# Mutating a minibinder against a Pontibacter DUF4625 protein

The surface this binder covers is an exposed strand of a DUF4625 domain-containing protein from Pontibacter, together with the loops beside it, a patch rich in lysine. All structures and binding outcomes here are computed from modelled complexes, not measured.

Target sequence: MKIKAMLASMVAVCMLTACEDLFEDGSMQPDGSNPSLTVNNPSNNQAVTATSGLRVNVTAVDKDKFNEINFVLTSQNSDKAVVSFKKLSDKNVVVVDTTLNMTGVAPGAYTLKISATDKRTNLSEQNVLVNVK

Starting 80-residue binder: EKVYEYNDIIIRIDEDDVDIELEGSKKGIQYAFDFDKDDFDDIIKNLDELDKEEVVKEFIKKVKEYLKKNGYEEYLKILD

A model of the two together, with the target as the first chain:
């Protein structure tokens, strides 16, 4: 059973400047106007259980229409994705607020990669650490 | 506002949007498609004449057409 009617937060502020130059973290930002990607949940290093699921609340904003918002949960000890969720949208503002099904996910340390790609192939990406108990 | 569910497919119709979610129990893979309501006007006008199986089938038919036209043919196999 999935519950998709829950709107946990109000719409996030659309004015976000992501043009800061950070050279050490390996951030991959193309020049120009990338999609704005705001991750309201999960918080970095958030603890969850497989039975509770992993709530994701993300707002993506772009002047170009989006192509997809992609979520991939990968164990830090493996390249294999254990959960993936992909939302296709061609809107300029995309909100994802849902709980990812974590059934069968073993306890451990995971990285949630959240990526937003627009129709002009611009990409924004964030990684969030998640601890499954 | 209106929700139709049949065979692990959920169709949500609200004021401006149609959201279609596929929940697969295999491998933890899930998909959602976010569409404008206007793309489905012909189905929405006739919802009262359709049961939920028919509703889901009609929406999936239009989604398949959209995927073919926009080069997302790889997603067609998940829409059984």

The binder's fourth strand pairs with target S84 to L88 through the backbone of Q30, A32 and D34. Binder D17 and D34 form salt bridges with target K91, while Y72 and Y75 reach over from the third helix.

## E5K/R12Y/Y72R

Binder E5 and R12 have no steady target contact; Y72 hydrogen-bonds to target N67 and K119. The variant looks like a far better binder than the start in the prediction, and becomes the best design so far.

R72 hydrogen-bonds to the side chain and backbone of N67, lies against L88 and forms a salt bridge with D90, despite the nearby positive K119. Binder Y66 also gains a hydrogen bond to D90. K5 and Y12 stay off the interface, so arginine is the likeliest contributor, though it is not tested alone.

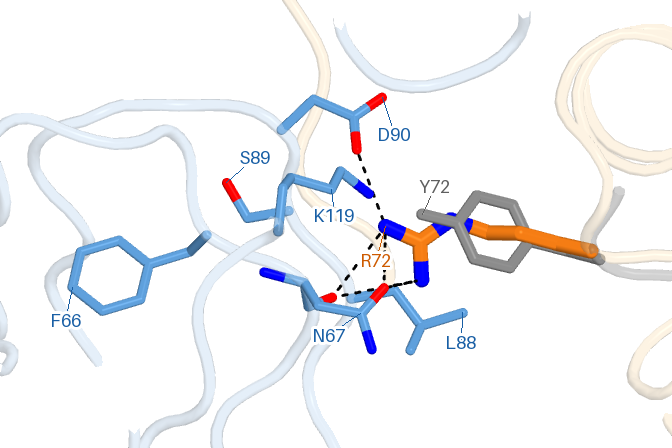
Y72R near target N67, L88, D90 and K119, with the old binder overlaid on the new pose: old side chain gray, new orange, target blue. Each close-up shows one of several predicted models, with close polar atoms joined by dashes; the text goes by what most predictions agree on, which may be fewer bonds.

## G28K

Binder G28, in a loop, grazes target V83 and S84. With lysine here, the predicted hold loosens.

K28 sits near target K80, the pose shifts, and R72 loses its bond to the N67 backbone. Charge repulsion or the loss of glycine's flexibility could be responsible.

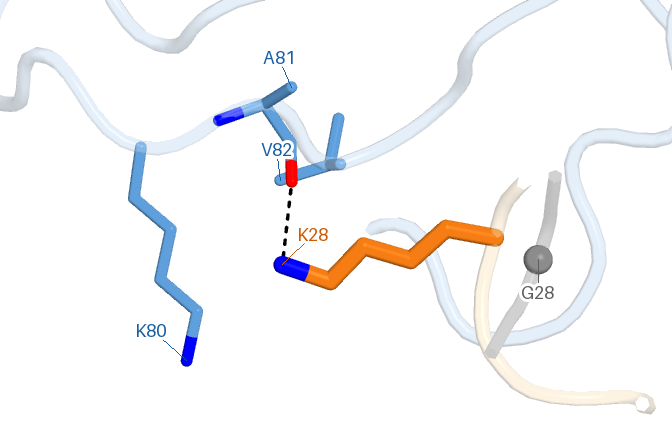
G28K beside target K80, A81 and V82.

## Q30T

Binder Q30 pairs with the backbone of target S84 and K86 and rests on F85. The binder bearing Q30T is predicted to engage less tightly than the best design so far.

Threonine keeps all those contacts, so they do not explain the decline.

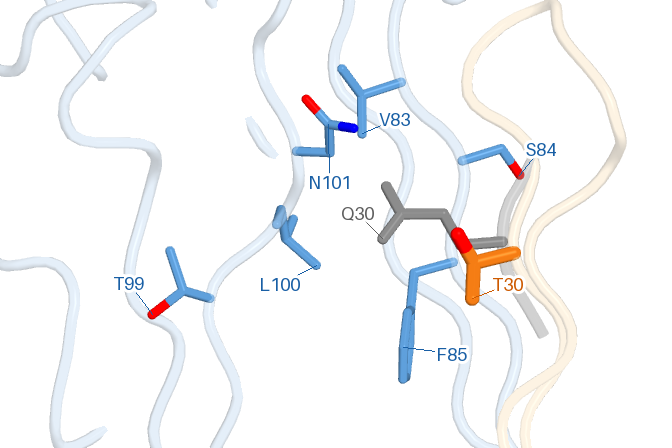
Q30T with target V83, S84 and F85.

## A32V

Binder A32 nestles against target F85 and K87, its backbone bonded to K86 and L88. In silico, affinity declines sharply.

The binder docks differently, with V32 touching K87 and V96 and pairing with V95 and D97. The original arrangement probably lacks room for a branched side chain.

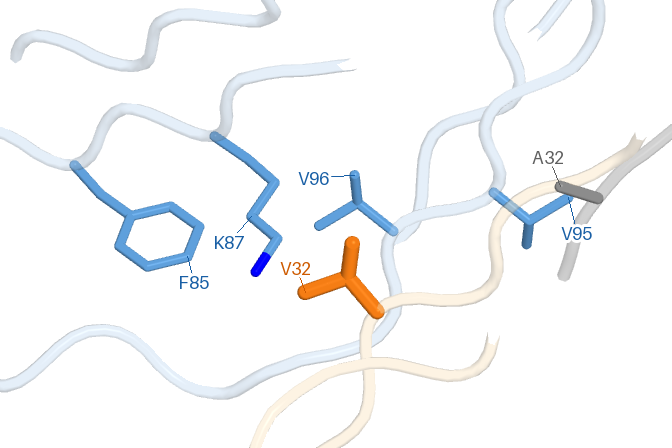
A32V near target F85, K87, V95 and V96, with the old binder overlaid on the new pose.

## L22F/G28K

Binder L22 has no steady target contact, and G28 only brushes target V83 and S84. Carrying both mutations, the binder forms a much weaker predicted interaction.

No reliable pose emerges. G28K is already unfavorable alone, and phenylalanine may add strain within the binder.

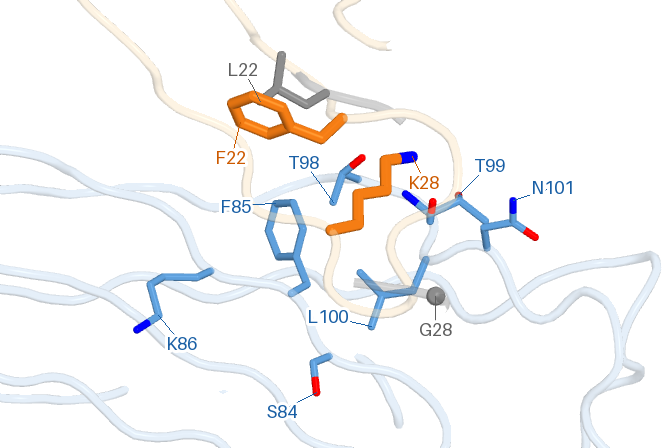
L22F/G28K overlaid on the earlier pose, near target S84 to K86 and T98 to N101.

## G28K/A32V/I60T

Binder G28 skims target V83 and S84, A32 sits against F85 and K87, and I60, in the second helix, is off the interface. The computed verdict is strongly unfavorable.

The model cannot place the binder with confidence. G28K and A32V each hurt alone, so this says little about I60T.

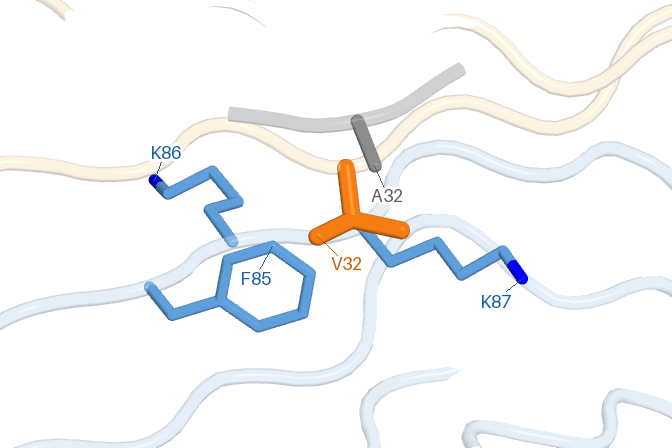
A32V overlaid on the earlier pose, beside target F85, K86 and K87.

## Q30N/D36L/D39V

Binder Q30 lies on target F85, D36 forms a salt bridge with K91, and D39 has no steady contact. This variant looks like a far worse binder in the prediction.

Its placement is uncertain. Removing acids near a basic surface could be costly, as could asparagine's poor fit to strands, but the effects cannot be separated.

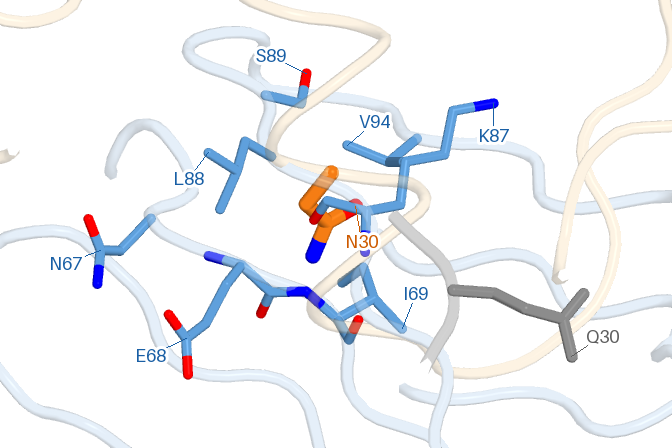
Q30N overlaid on the earlier pose, with target N67 to I69 and K87 to S89.

## G24V/Q30T

Binder G24, in the third strand, has no steady target contact; Q30 pairs with target S84 and K86. With both mutated, the predicted hold tightens, and this candidate becomes the best design so far.

T30 keeps the same contacts and V24 makes none, but the pose shifts. Binder D19 moves from target K87 to K91, E21 and D34 gain salt bridges to K87, and D17 and D34 lose theirs to K91. Since Q30T alone was unfavorable, G24V makes the difference in this background, perhaps because valine stiffens the strand.

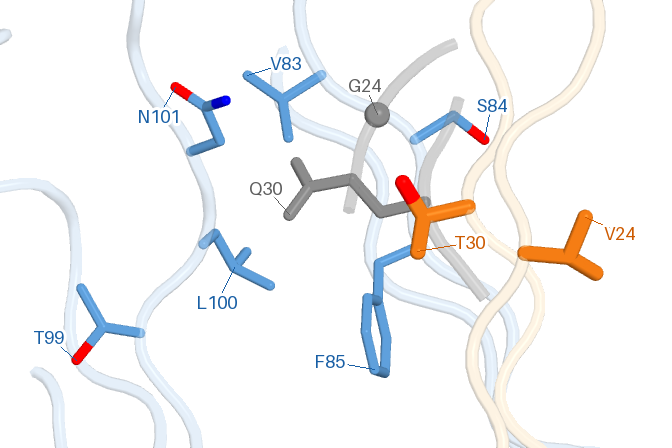
G24V/Q30T with target V83, S84 and F85.

## I29Y/Y75M

Binder I29 grazes target S84, and Y75 rests on L88. The double mutant is modelled as engaging far less tightly than the best design so far.

Y29 lies against S84 and M75 still reaches L88, but the pose shifts. R72 loses its bonds to the N67 and S89 backbone, and Y66 its bond to D90. New links, including R72 to target E68 and N70 to target K119, apparently do not compensate.

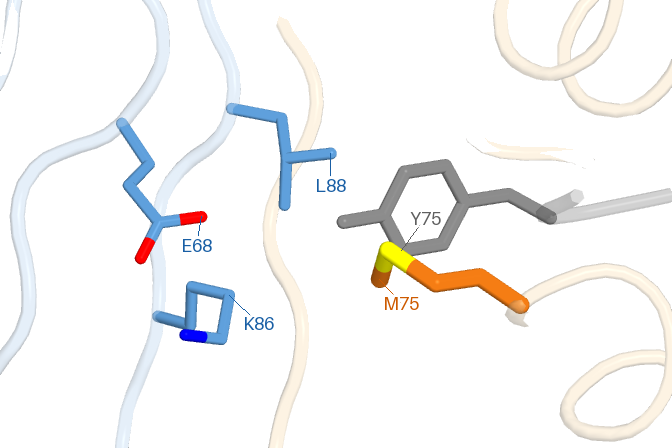
Y75M near target E68, K86 and L88.

## T30G/F35D

Binder T30 pairs with target S84 and K86 and covers F85, while F35 only brushes K91. Computed affinity falls steeply.

No dependable pose is found. Glycine and aspartate both favor strands poorly, so the pairing edge may be destabilized.

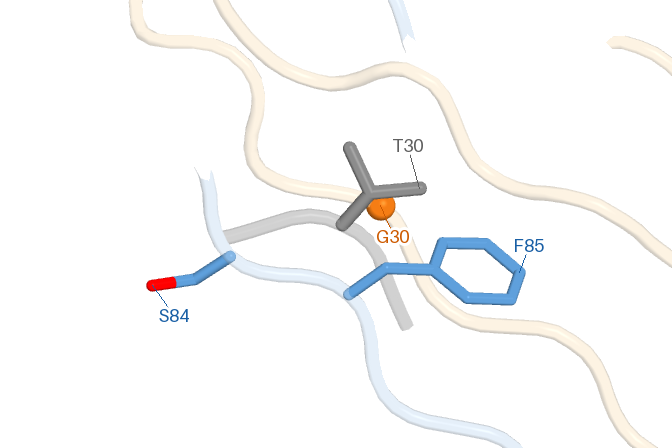
T30G beside target S84 and F85.

## I60T

Binder I60 makes no steady contact with the target. Carrying I60T, the binder forms a stronger predicted interaction, and this becomes the best design so far.

T60 is also off the interface, so contacts do not explain the gain.

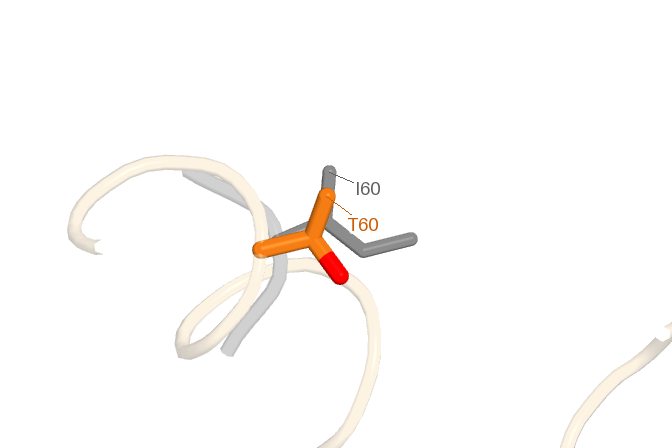
I60T, with no target residue close enough to draw.

## E58K

Binder E58, in the second helix, has no steady target partner. The computed effect of reversing its charge is neutral, and the mutation is not kept.

K58 finds no partner either, and is presumably too distant to matter.

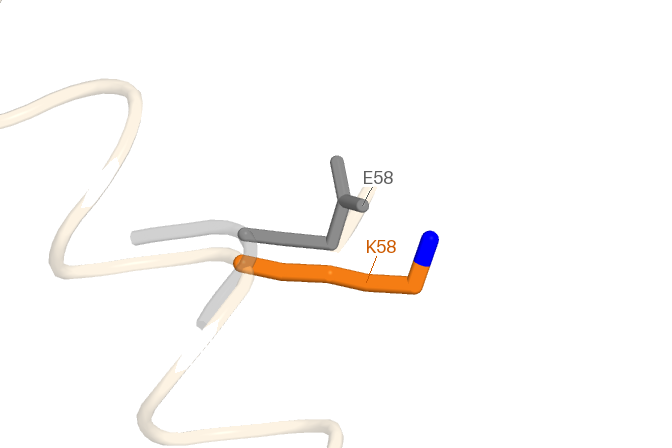
E58K, with no target residue close enough to draw.

## I10T/S25V

Binder I10 and S25, in the second and third strands, are off the interface. The variant looks neither better nor worse in the prediction, and is not carried forward.

Neither new side chain makes steady target contact, consistent with that result.

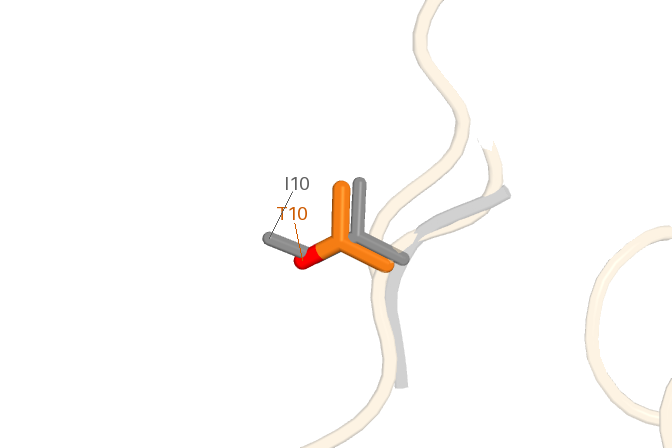
I10T, with no target residue close enough to draw.

## I29G/L47V

Binder I29 now rests on target S84, while L47, in the first helix, has no steady contact. With these mutations, the hold is expected to loosen.

G29 hardly reaches S84, and binder Y31 loses contact with L88, although R72 gains it. A more flexible strand is a plausible cause, but L47V may contribute.

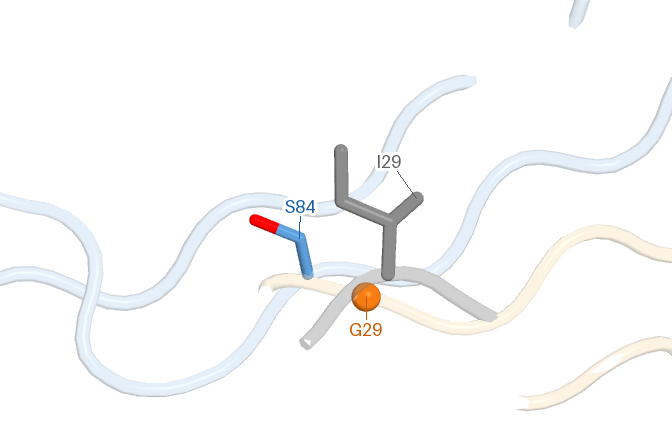
I29G beside target S84.

## A32V/F35L/L47V

Binder A32 sits against target F85 and K87, F35 grazes K91, and L47 is off the interface. The triple mutant is predicted to engage far less tightly.

The docking changes: V32 touches K91 and pairs with V93 and V95, and L35 brushes D97. This echoes A32V alone, again suggesting that valine does not fit.

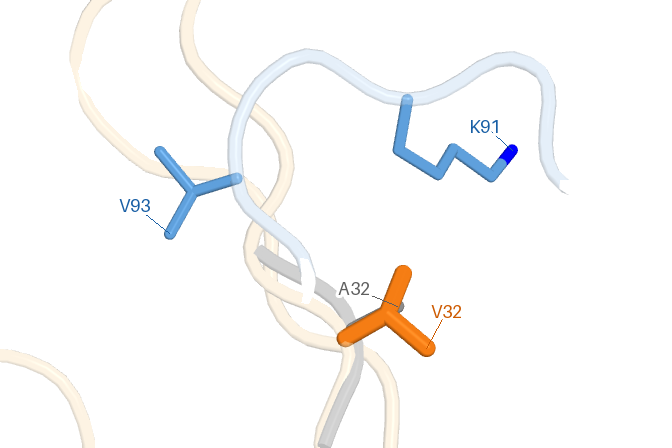
A32V near target K91 and V93, with the old binder overlaid on the new pose.

## F35L

Binder F35 has only a glancing contact with target K91. In silico, affinity is on par with the best design so far, which stays unchanged.

L35 grazes K91 too. Binder D34 switches its salt bridge from K87 to K91, D36 loses its own, and Y31 leaves L88. An aromatic ring seems dispensable here.

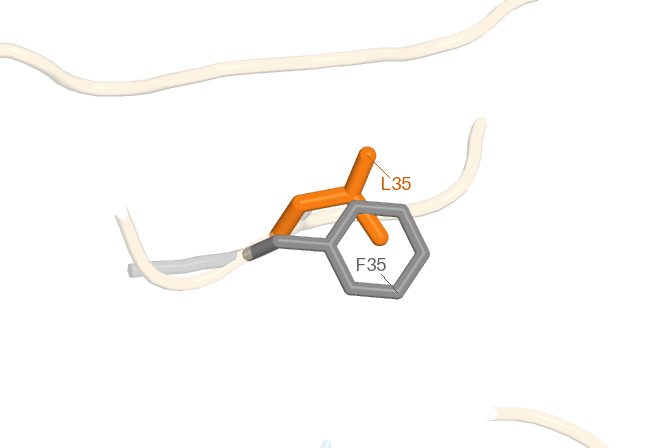
F35L, with no target residue close enough to draw.

## R72L

Binder R72 hydrogen-bonds to target N67 and the S89 backbone and forms a salt bridge with D90. With leucine instead, the modelled interaction is much weaker.

L72 only skims N67 and K119. Binder Y66 gains packing on D90, but Y31 leaves L88 and D34 loses its hydrogen bonds to L88 and S89. Arginine's reach and polar tip appear to secure this end of the strand pairing.

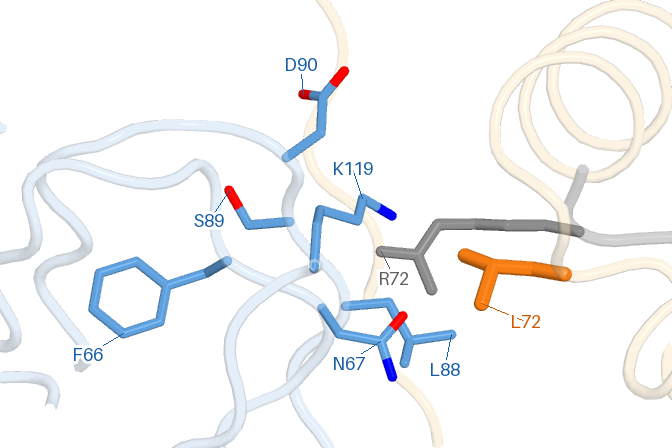
R72L near target N67, S89, D90 and K119.

## I29K/T30I

Binder I29 lies against target S84, and T30 against F85. The computed call is unfavorable.

I30 preserves the backbone pairing and F85 contact, but K29 scarcely reaches S84 and Y31 loses L88. Poorer packing at position 29 may be responsible, though neither mutation is isolated.

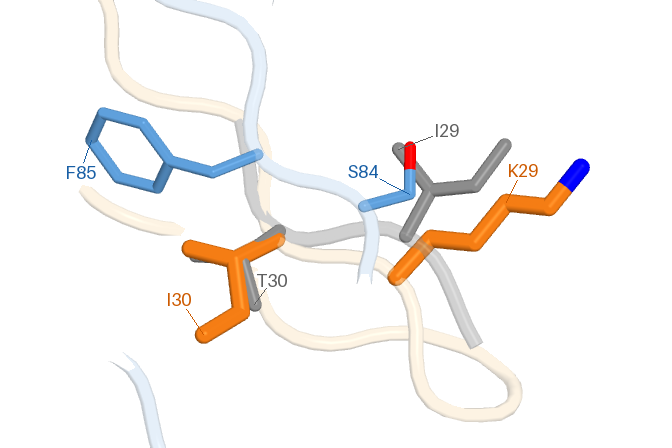
I29K/T30I beside target S84 and F85.

## What this target wants

The best design overall carries E5K/R12Y/G24V/Q30T/I60T/Y72R. It is predicted to bind far better than the start, with a confidently modelled interface.

Final binder: EKVYKYNDIIIYIDEDDVDIELEVSKKGITYAFDFDKDDFDDIIKNLDELDKEEVVKEFTKKVKEYLKKNGREEYLKILD

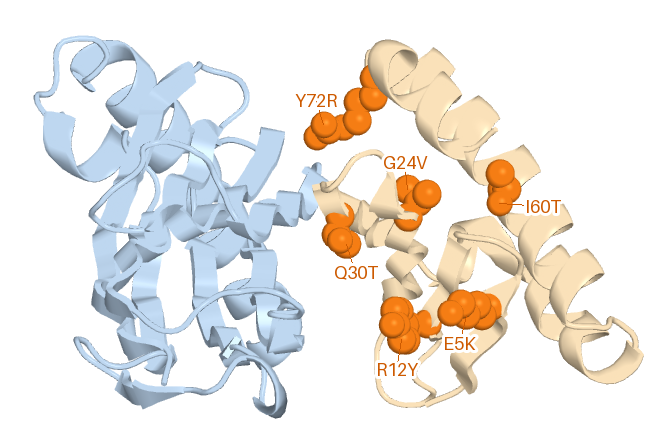
The final complex, target pale blue and binder pale orange, with side chains that differ from the start as orange spheres.

The predictions favor an intact binder strand paired with target S84 to L88 through positions 30, 32 and 34. Position 32 suits a small alanine, and every candidate with valine there loses the pose. Threonine at 30 is favored only alongside V24. Isoleucine at 29 is worth keeping, although its replacements all came with other mutations.

Around that strand, the models favor Y31, F33 and Y75 against target L88, and acidic D19, E21, D34 and D36 facing target K87 and K91. Position 72 does best with arginine, long enough to bond with target N67, S89 and D90, while Y66 also bonds to D90. Away from the interface, T60 helps for reasons the contacts do not reveal.

The predictions argue against lysine at 28, leucine at 72 and, more tentatively, glycine or other poor strand formers along the pairing edge.